# Reading a nanobody interface on a DUF4325 domain, one mutation at a time

The target is a DUF4325 domain-containing protein from an unclassified member of the Elusimicrobiota; DUF marks a domain whose function has not been assigned. The binder is a nanobody, a single antibody domain of 117 residues that meets its target mainly through three loops, CDR1 to CDR3. Residues are numbered sequentially along each chain, so the nanobody numbers follow no antibody scheme.

Target sequence: MTDNNDTAARISIREVCGDAPLTGTSGIKIHKLIVSHWAASKSVEVDFAKVRPSPTFLHEAIGRLIGQFPKAEIVAKLRLSGLSALDKKTLNGIVVNQYHALVNAEKLKNRPRIIPKLKE

Starting nanobody: QVQLQESGGGLVQAGGSLRLSCKASGITEPFLIMTWYRQAPGKERELVALIVGEDKTVTVDSVKGRFTISRDNVQNTVYLEMNNLKPEDTAVYYCNASDLYRGLEYWGQGTQVTVSS

In silico complex, binder last:
Amino acid sequence: MTDNNDTAARISIREVCGDAPLTGTSGIKIHKLIVSHWAASKSVEVDFAKVRPSPTFLHEAIGRLIGQFPKAEIVAKLRLSGLSALDKKTLNGIVVNQYHALVNAEKLKNRPRIIPKLKE
Amino acid sequence: QVQLQESGGGLVQAGGSLRLSCKASGITEPFLIMTWYRQAPGKERELVALIVGEDKTVTVDSVKGRFTISRDNVQNTVYLEMNNLKPEDTAVYYCNASDLYRGLEYWGQGTQVTVSS
Repeated sequence: MTDNNDTAARISIREVCGDAPLTGTSGIKIHKLIVSHWAASKSVEVDFAKVRPSPTFLHEAIGRLIGQFPKAEIVAKLRLSGLSALDKKTLNGIVVNQYHALVNAEKLKNRPRIIPKLKE
Repeated sequence: QVQLQESGGGLVQAGGSLRLSCKASGITEPFLIMTWYRQAPGKERELVALIVGEDKTVTVDSVKGRFTISRDNVQNTVYLEMNNLKPEDTAVYYCNASDLYRGLEYWGQGTQVTVSS
């Protein structure tokens, strides 16, 4: 009802990570910030302007979300900006691989699963 | 504005085939993820198949080997080819398009598939 629930939080990779290499550790840091904002009912924009993320960074920061949250929730609560065309290709490949892995993992469990929507 | 238009539904006998189409209009680039869902009366909506990027597909076990998802990025259309249809496949089939980068999601209005014994 109020604009507070519609306010997006913005994560600047450059501001959060500074000049540090954008690797797995910094990717985990961004992942935790995204999840923290979502827990506070804020959508998140992650701004990749003027940074060079490694594939491992993209996997840990963004790709890992696919295994943890339903697609509809990620799309509703996440926006990504400032990625180069090359980095988008890398991230698209990670997204594809994560959905493949998600379906294979559900087959191996061989039992009904409660989808992680209970925190919503 | 972006619109998704499903077509190809209808009434078919068990063992028959249908091809659903979902044409996206008002777009300048293909969506990353195209998905077919279905919903039978009194049931929750369920995932049927999705395609990510050009040709990486995921299909749920209940329709694996019978349904195939594909896309044509020139025509901005996604397809669901349904073979060896069974009465339990009776549902409204919904097309969904997702753009992770801009946080956008679009739904078609659905197309009815009815499989008679």

The site is built mostly from two stretches of helix. One carries Lys71, Ala72, Ile74 and Val75; the other runs from Lys88 through Leu91, Asn92, Val95, Val96, Tyr99, His100 and Val103 to Lys107. Between them lie a strand, Leu78 to Leu80, and a loop containing Leu83. The surface is therefore largely greasy, with lysines around it and a few polar groups such as Asn92.

Everything below rests on computed structures and on outcomes judged from their modelled interfaces, not on measurements. Each trial altered the best design so far, called the baseline, and a mutation was kept only if predicted binding improved.

## Trial 1: Val52Trp

Val52 sits in CDR2, where it rested against Val95 and Val96 on the target's long helix. The mutation replaced this small, greasy side chain with the largest aromatic one.

Predicted binding was reduced, so Val52 stayed. On paper Trp52 gained contacts: it touched Asn92, Val95, Val96 and Tyr99 and formed a hydrogen bond to Asn92. Elsewhere, though, the nanobody's Tyr101 lost its contact with the target's Leu91. A plausible reading is that the added bulk disturbed neighbouring contacts by more than its own were worth.

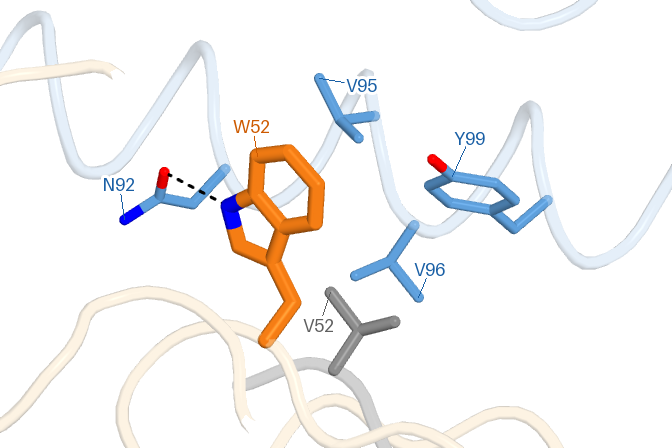
Val52Trp, with the old side chain in gray, the new one in orange and the target's Asn92, Val95, Val96 and Tyr99 in blue. The close-ups each come from a single predicted structure, whose polar contacts are dashed; the description keeps to bonds found in a majority of the models.

## Trial 2: Tyr101Thr

Tyr101, in CDR3, had the richest set of contacts in the starting interface. Its ring lay among the target's Leu80, Leu83, Lys88, Leu91 and Asn92, and its side chain made hydrogen bonds to Asn92 and to the backbone of Lys88. Its own backbone also paired with that of Leu80. Threonine is polar too, but much smaller and without a ring.

Predicted binding was strongly reduced, and the baseline kept Tyr101. The model gave no reliable placement for the variant, so its new contacts can't be read. The likely problem is size: threonine is too small to fill the space of a tyrosine ring.

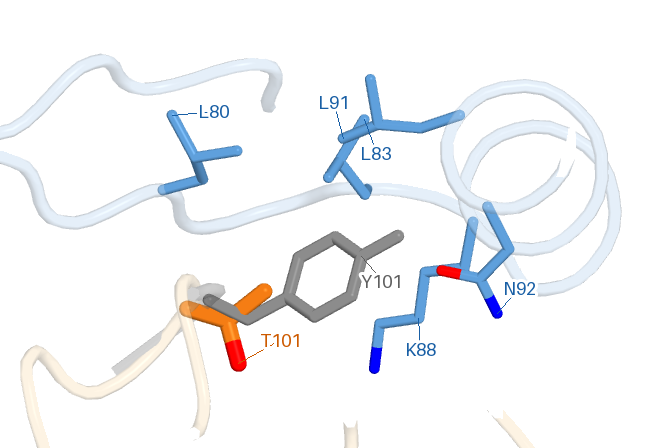
Tyr101Thr, shown with the target's Leu80, Leu83, Lys88, Leu91 and Asn92.

## Trial 3: Leu100Arg

Leu100, next door in CDR3, made only light contact with the target's Ile74, Leu78, Arg79, Leu80 and Val95. The mutation put a long, positively charged side chain in that mostly greasy setting.

The result was a large predicted loss of binding, and Leu100 remained. Again the variant had no trustworthy pose, so there are no new contacts to interpret. The chemistry suggests a simple explanation: a charge is poorly suited to surroundings made mainly of aliphatic side chains, and the nearby Arg79 is itself positive.

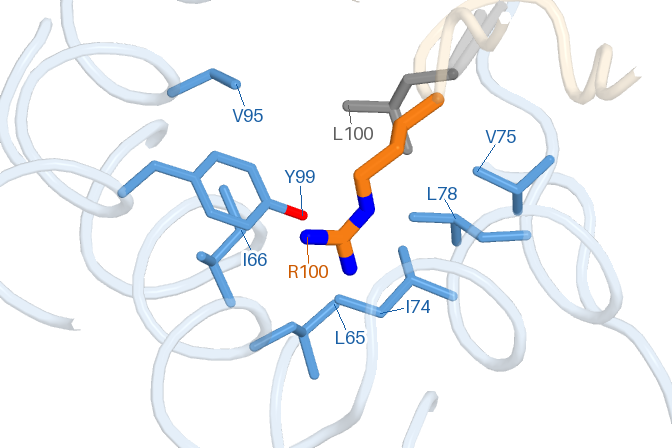
Leu100Arg, the variant laid onto the earlier design's pose, with the target's Leu65, Ile66, Ile74, Val75, Leu78, Val95 and Tyr99.

## Trial 4: Tyr101Arg

This trial returned to Tyr101, still with its ring among Leu80, Leu83, Lys88, Leu91 and Asn92 and its hydrogen bonds in place. Arginine is long enough to span a similar distance, but it is charged and not aromatic.

Predicted binding was reduced, and the baseline did not change. Arg101 kept the backbone pairing with the target's Leu80 and still touched Leu80 and Leu91, but the other side-chain contacts were gone. It also placed a positive charge close to Lys88. Length alone evidently did not replace the ring's broad contact, and the like charges probably made matters worse.

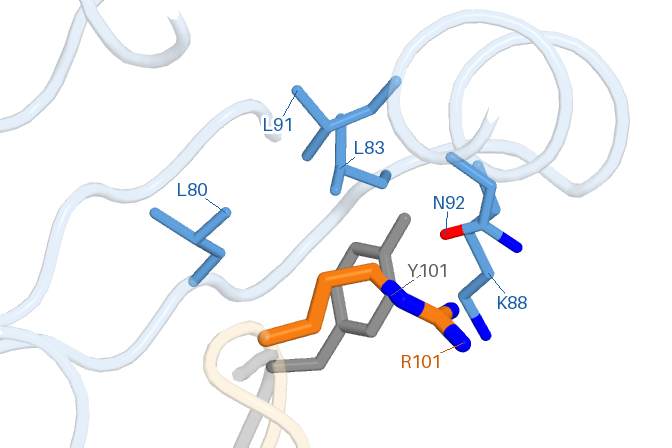
Tyr101Arg, shown with the target's Leu80, Leu83, Lys88, Leu91 and Asn92.

## Trial 5: Gly103Glu

Gly103, near the end of CDR3, has no side chain and only brushed the target's Val75, Leu78 and Arg79. Glutamate brought both bulk and a negative charge close to that arginine.

Predicted binding was strongly reduced, so Gly103 stayed. This happened even though Glu103 formed the salt bridge one might hope for, with Arg79. In the same model, Ile33 of the nanobody lost its contact with the target's Lys71, and Tyr101 lost its hydrogen bond to the Lys88 backbone. My inference is that there was little room for a side chain here, and that making space cost contacts elsewhere.

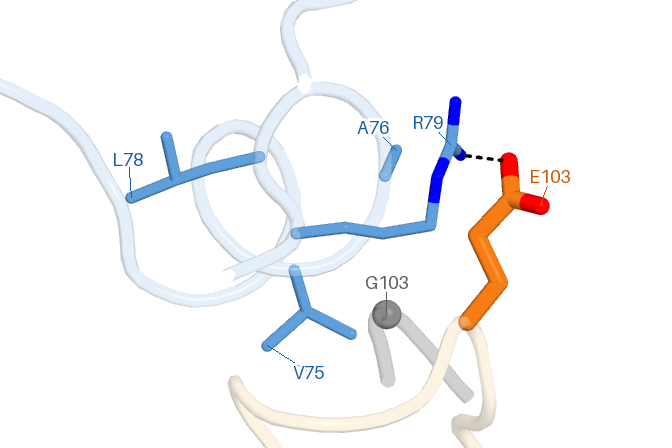
Gly103Glu, shown with the target's Val75, Ala76, Leu78 and Arg79.

## Trial 6: Thr35Gly/Val58Ala

Two mutations were made together, both to smaller residues. Thr35, in CDR1, only grazed the target's Lys71. Val58, in CDR2, rested against Tyr99 and Val103 on the long helix.

Predicted binding was essentially unchanged, and the baseline stayed as it was. Gly35 had no steady contact with the target, while Ala58 kept Val103 but lost Tyr99. Leu100 picked up a contact with Val95. One small gain may have offset one small loss, but with both mutations present, neither can be judged alone.

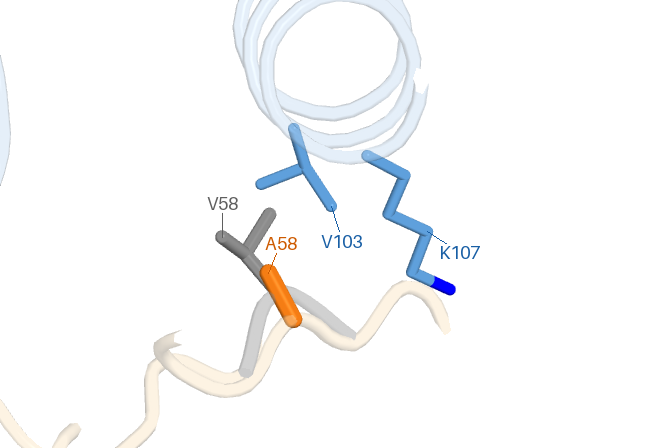
Val58Ala from the double mutant, the old binder laid onto the new pose, with the target's Val103 and Lys107.

## Trial 7: Tyr101Ser

Tyr101 was changed once more, with its full set of contacts to Leu80, Leu83, Lys88, Leu91 and Asn92 at stake. Serine keeps a hydroxyl group but is smaller still than threonine.

Predicted binding fell sharply, and Tyr101 was retained. Ser101 made only faint contact with the target's Leu80, Arg79 and Lys88, and every hydrogen bond made by the tyrosine was missing. A hydroxyl without the ring behind it apparently could not reach or cover the same surface.

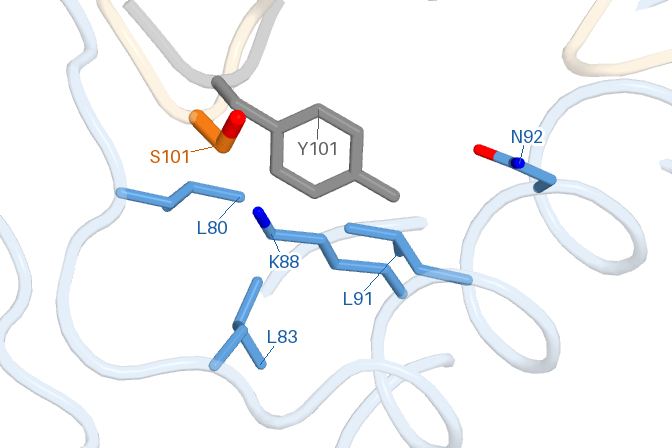
Tyr101Ser, shown with the target's Leu80, Leu83, Lys88, Leu91 and Asn92.

## Trial 8: Leu32Asp

Leu32, in CDR1, leaned against the target's Asn92 and Val95. The mutation exchanged a greasy side chain for a short, negatively charged one.

Predicted binding improved, so Asp32 entered the baseline. The new residue gave up the contact with Val95 but formed a hydrogen bond to Asn92, and Lys56 of the nanobody gained a contact with the target's Gly93. A polar group probably suits the polar side chain of Asn92 better than leucine did.

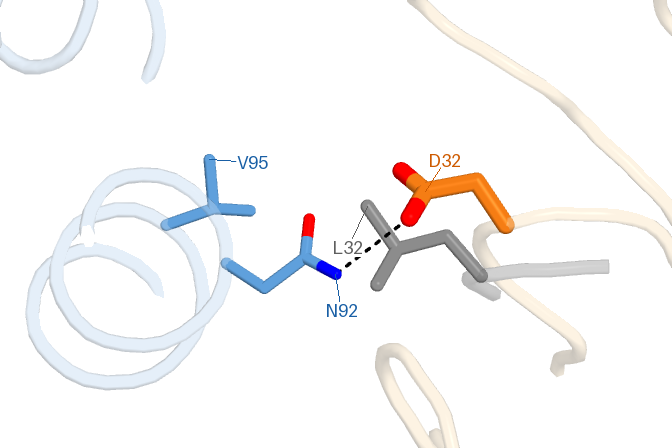
Leu32Asp, shown with the target's Asn92 and Val95.

## Trial 9: Gly103Gln

With Asp32 in place, Gly103 was still only skimming Val75, Leu78 and Arg79. Glutamine is about as large as glutamate but carries no charge.

Predicted binding was reduced, and glycine stayed. Gln103 made a hydrogen bond to the backbone of the target's Ala76 and touched Ala76, Leu78 and Arg79, while Leu100 gained contacts with Val75 and Leu80. Against that, Tyr101 lost its hydrogen bond to the Lys88 backbone and Glu105 lost its contact with Ala72. As with glutamate, the likely cost was the bulk itself.

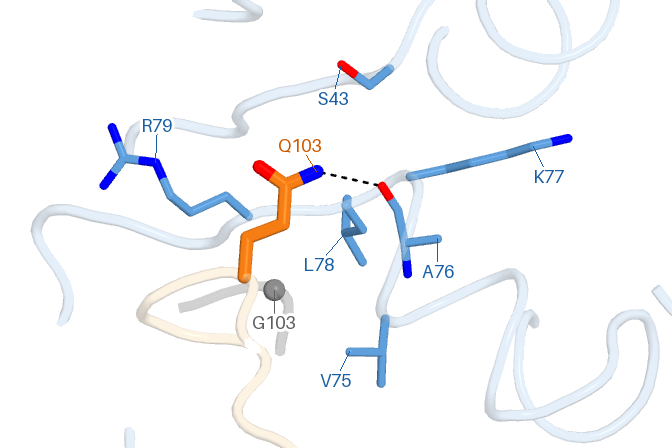
Gly103Gln, shown with the target's Ser43, Val75, Ala76, Lys77, Leu78 and Arg79.

## Trial 10: Tyr101Asp

In the current baseline, Tyr101 touched Leu80, Leu83, Lys88 and Leu91 and kept its hydrogen bonds to Asn92 and the Lys88 backbone. Aspartate offered a negative charge to Lys88 in place of the ring.

Predicted binding was reduced, and the baseline kept Tyr101. Asp101 did form a salt bridge with the target's Lys88, as did Asp32, but of the old greasy contacts only Leu80 remained. Ser98 also lost its contact with Val75. The opposite charge seems not to have made up for losing the aromatic surface.

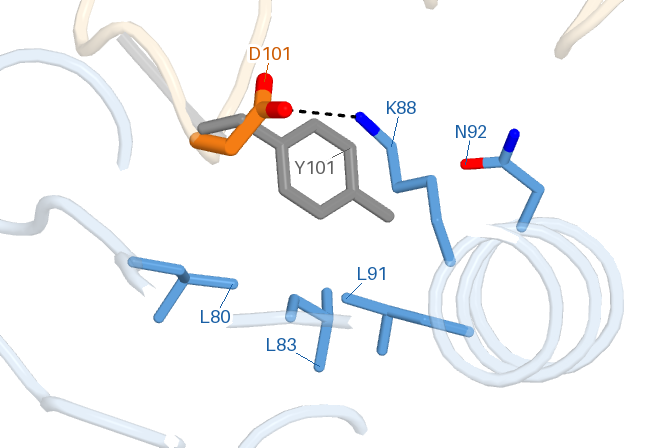
Tyr101Asp, shown with the target's Leu80, Leu83, Lys88, Leu91 and Asn92.

## Trial 11: Asn96Met

Asn96, at the start of CDR3, made a hydrogen bond to the target's Lys71. Methionine is similar in length or slightly longer, but its side chain is greasy.

Predicted binding was strongly reduced, so Asn96 stayed. No dependable pose came out of the model, which leaves the new contacts unknown. The probable cause is the loss of a polar partner for Lys71, since methionine is a poor substitute in that role.

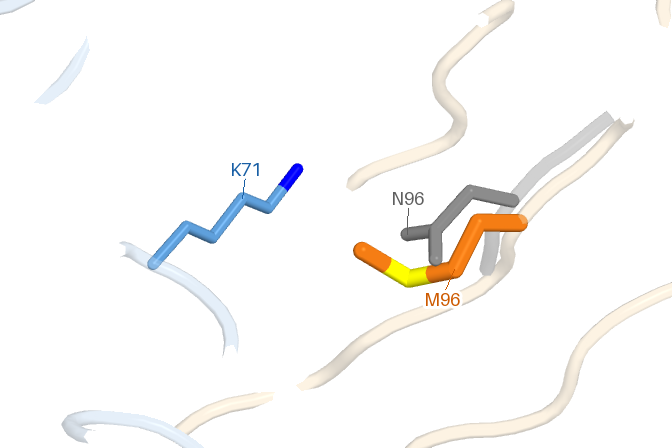
Asn96Met, shown with the target's Lys71.

## Trial 12: Glu105Ile

Glu105, late in CDR3, formed a salt bridge with the target's Lys71 and rested against Ala72. Isoleucine could keep the greasy contact but not the charged one.

Predicted binding was reduced, and Glu105 was kept. Ile105 still touched Ala72, and Leu100 gained a contact with Leu78, but the salt bridge was gone and Tyr101 lost its hydrogen bond to the Lys88 backbone. Leaving Lys71 without its negative partner is the likeliest reason.

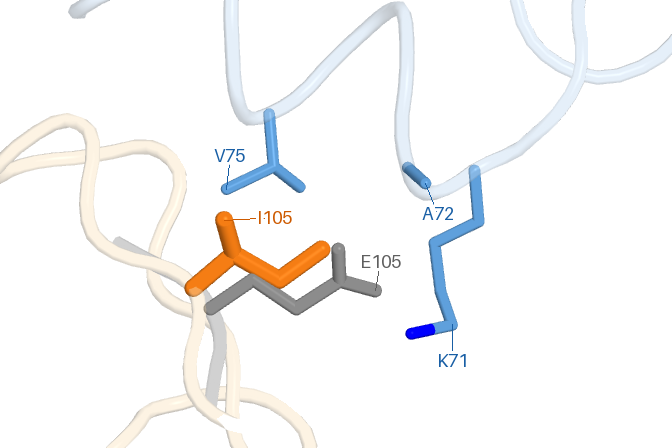
Glu105Ile, shown with the target's Lys71, Ala72 and Val75.

## Trial 13: Thr57Val/Gly103Arg

Two mutations were again combined. Thr57, in CDR2, made a hydrogen bond through its backbone to the target's His100. Gly103 remained in light contact with Val75, Leu78 and Arg79, and here received a long, positive side chain.

Predicted binding was reduced, and neither mutation was kept. Val57 lost the hydrogen bond and only grazed Val96. Arg103 made a hydrogen bond to Ser43 and touched Ala76, Leu78 and Arg79, yet Tyr101 lost its contact with Leu91 and its hydrogen bond to the Lys88 backbone. Bulk at position 103 may again be to blame, though this pair cannot separate it from the change at 57.

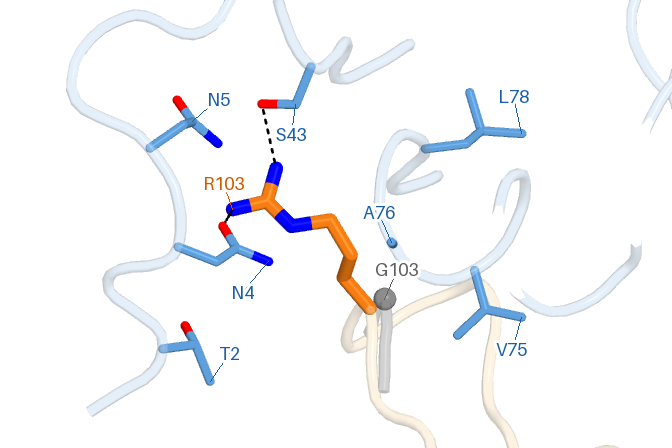
Gly103Arg from the double mutant, shown with the target's Thr2, Asn4, Asn5, Ser43, Val75, Ala76 and Leu78.

## Trial 14: Leu100Ile

In this baseline, Leu100 rested against the target's Ile74 and its backbone paired with that of Leu80. Isoleucine has the same size and greasiness, with the branch moved closer to the backbone.

Predicted binding improved, and Ile100 joined Asp32 in the baseline. The contacts do not clearly explain why. Ile100 touched many residues, from Ile74 and Val75 to Leu91 and Val95, but only lightly, and the backbone pairing was no longer seen. Tyr101 gained a contact with Asn92, while Ser98 lost one with Val75.

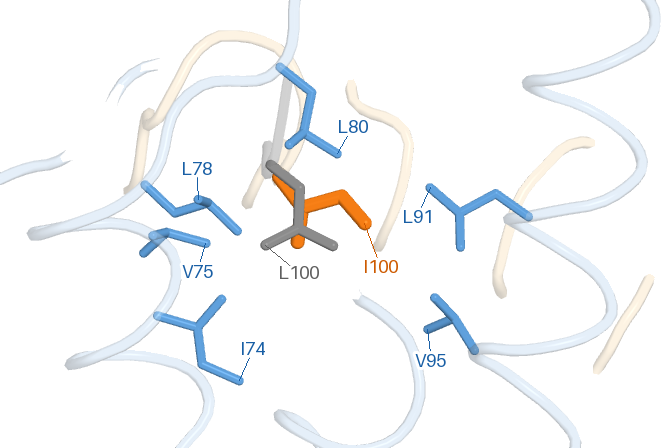
Leu100Ile, shown with the target's Ile74, Val75, Leu78, Leu80, Leu91 and Val95.

## Trial 15: Asn96His

Asn96 still held its hydrogen bond to the target's Lys71. Histidine can also form hydrogen bonds, but its ring is bulkier.

Predicted binding was reduced, and asparagine stayed. His96 kept the hydrogen bond to Lys71, and Ile100 regained its backbone pairing with Leu80. However, Glu105 lost both its salt bridge with Lys71 and its contact with Ala72. The larger ring may have crowded out that neighbour.

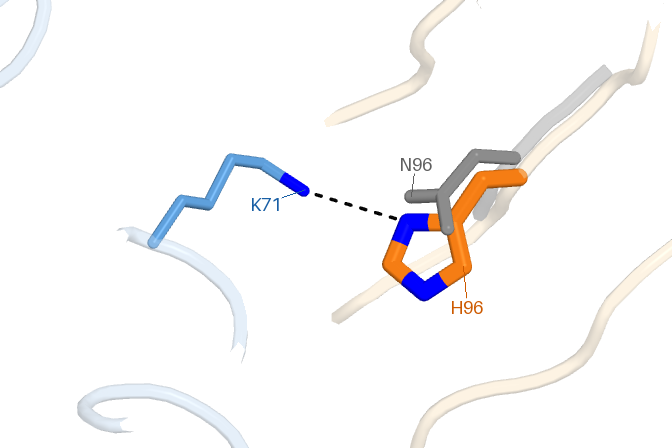
Asn96His, shown with the target's Lys71.

## Trial 16: Asp32Asn/Lys56Gly

Asp32 had by now only a slight contact with the target's Asn92. Lys56, in CDR2, lay against Val96. The first mutation removed a charge while keeping the shape; the second removed a whole side chain.

Predicted binding improved, and both mutations were carried into the baseline. Asn32 formed a hydrogen bond to Asn92, while Gly56 retained only a trace of contact with Val96. The regained hydrogen bond is a reasonable explanation, but the two changes were never tested apart.

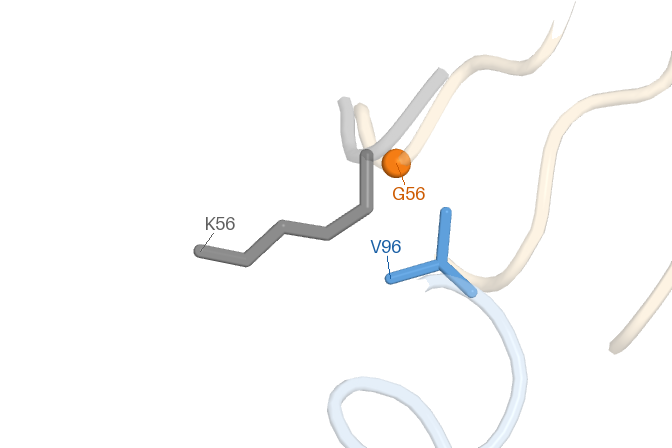
Lys56Gly from the double mutant, shown with the target's Val96.

## The best design

The last baseline was the best design overall: the starting nanobody with Leu32Asn, Lys56Gly and Leu100Ile. Its predicted binding was greatly improved over the start, and its interface was modelled with confidence.

Final nanobody: QVQLQESGGGLVQAGGSLRLSCKASGITEPFNIMTWYRQAPGKERELVALIVGEDGTVTVDSVKGRFTISRDNVQNTVYLEMNNLKPEDTAVYYCNASDIYRGLEYWGQGTQVTVSS

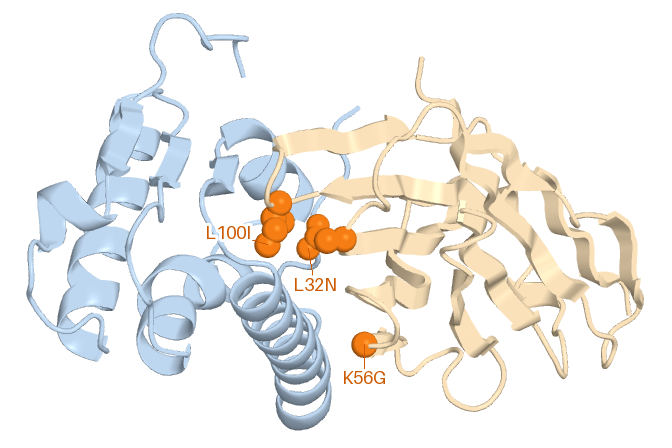
The whole final complex, with the target in pale blue, the binder in pale orange and the side chains that differ from the start as orange spheres.

## What this target wants from a binder

The predictions favor a large aromatic residue, tyrosine, at position 101. It fills the area around the target's Leu80, Leu83, Lys88, Leu91 and Asn92 and adds hydrogen bonds. Threonine, serine, arginine and aspartate all did worse there, even when aspartate formed a salt bridge.

Beside it, position 100 favors an uncharged, branched greasy side chain, isoleucine over leucine, and arginine should be avoided. Position 103 favors glycine: glutamate and glutamine each lowered predicted binding despite making new contacts, and arginine did so alongside a second change.

Near the target's Lys71, the predictions favor asparagine at 96, where methionine and histidine both did worse, and glutamate over isoleucine at 105. The salt bridge from Glu105 is not seen in the final model, so its importance is uncertain.

Facing Asn92, position 32 favors a small polar side chain over leucine. Whether asparagine truly beats aspartate is unresolved, because Lys56Gly came with it. On the long helix, valine at 52 was preferred to tryptophan. The roles of 35, 57 and 58 remain open, since they were changed only in pairs.

The broader lesson is that a new contact is not automatically a gain. In several of these models, an added hydrogen bond or salt bridge came with losses around Tyr101 or Glu105, and predicted binding fell.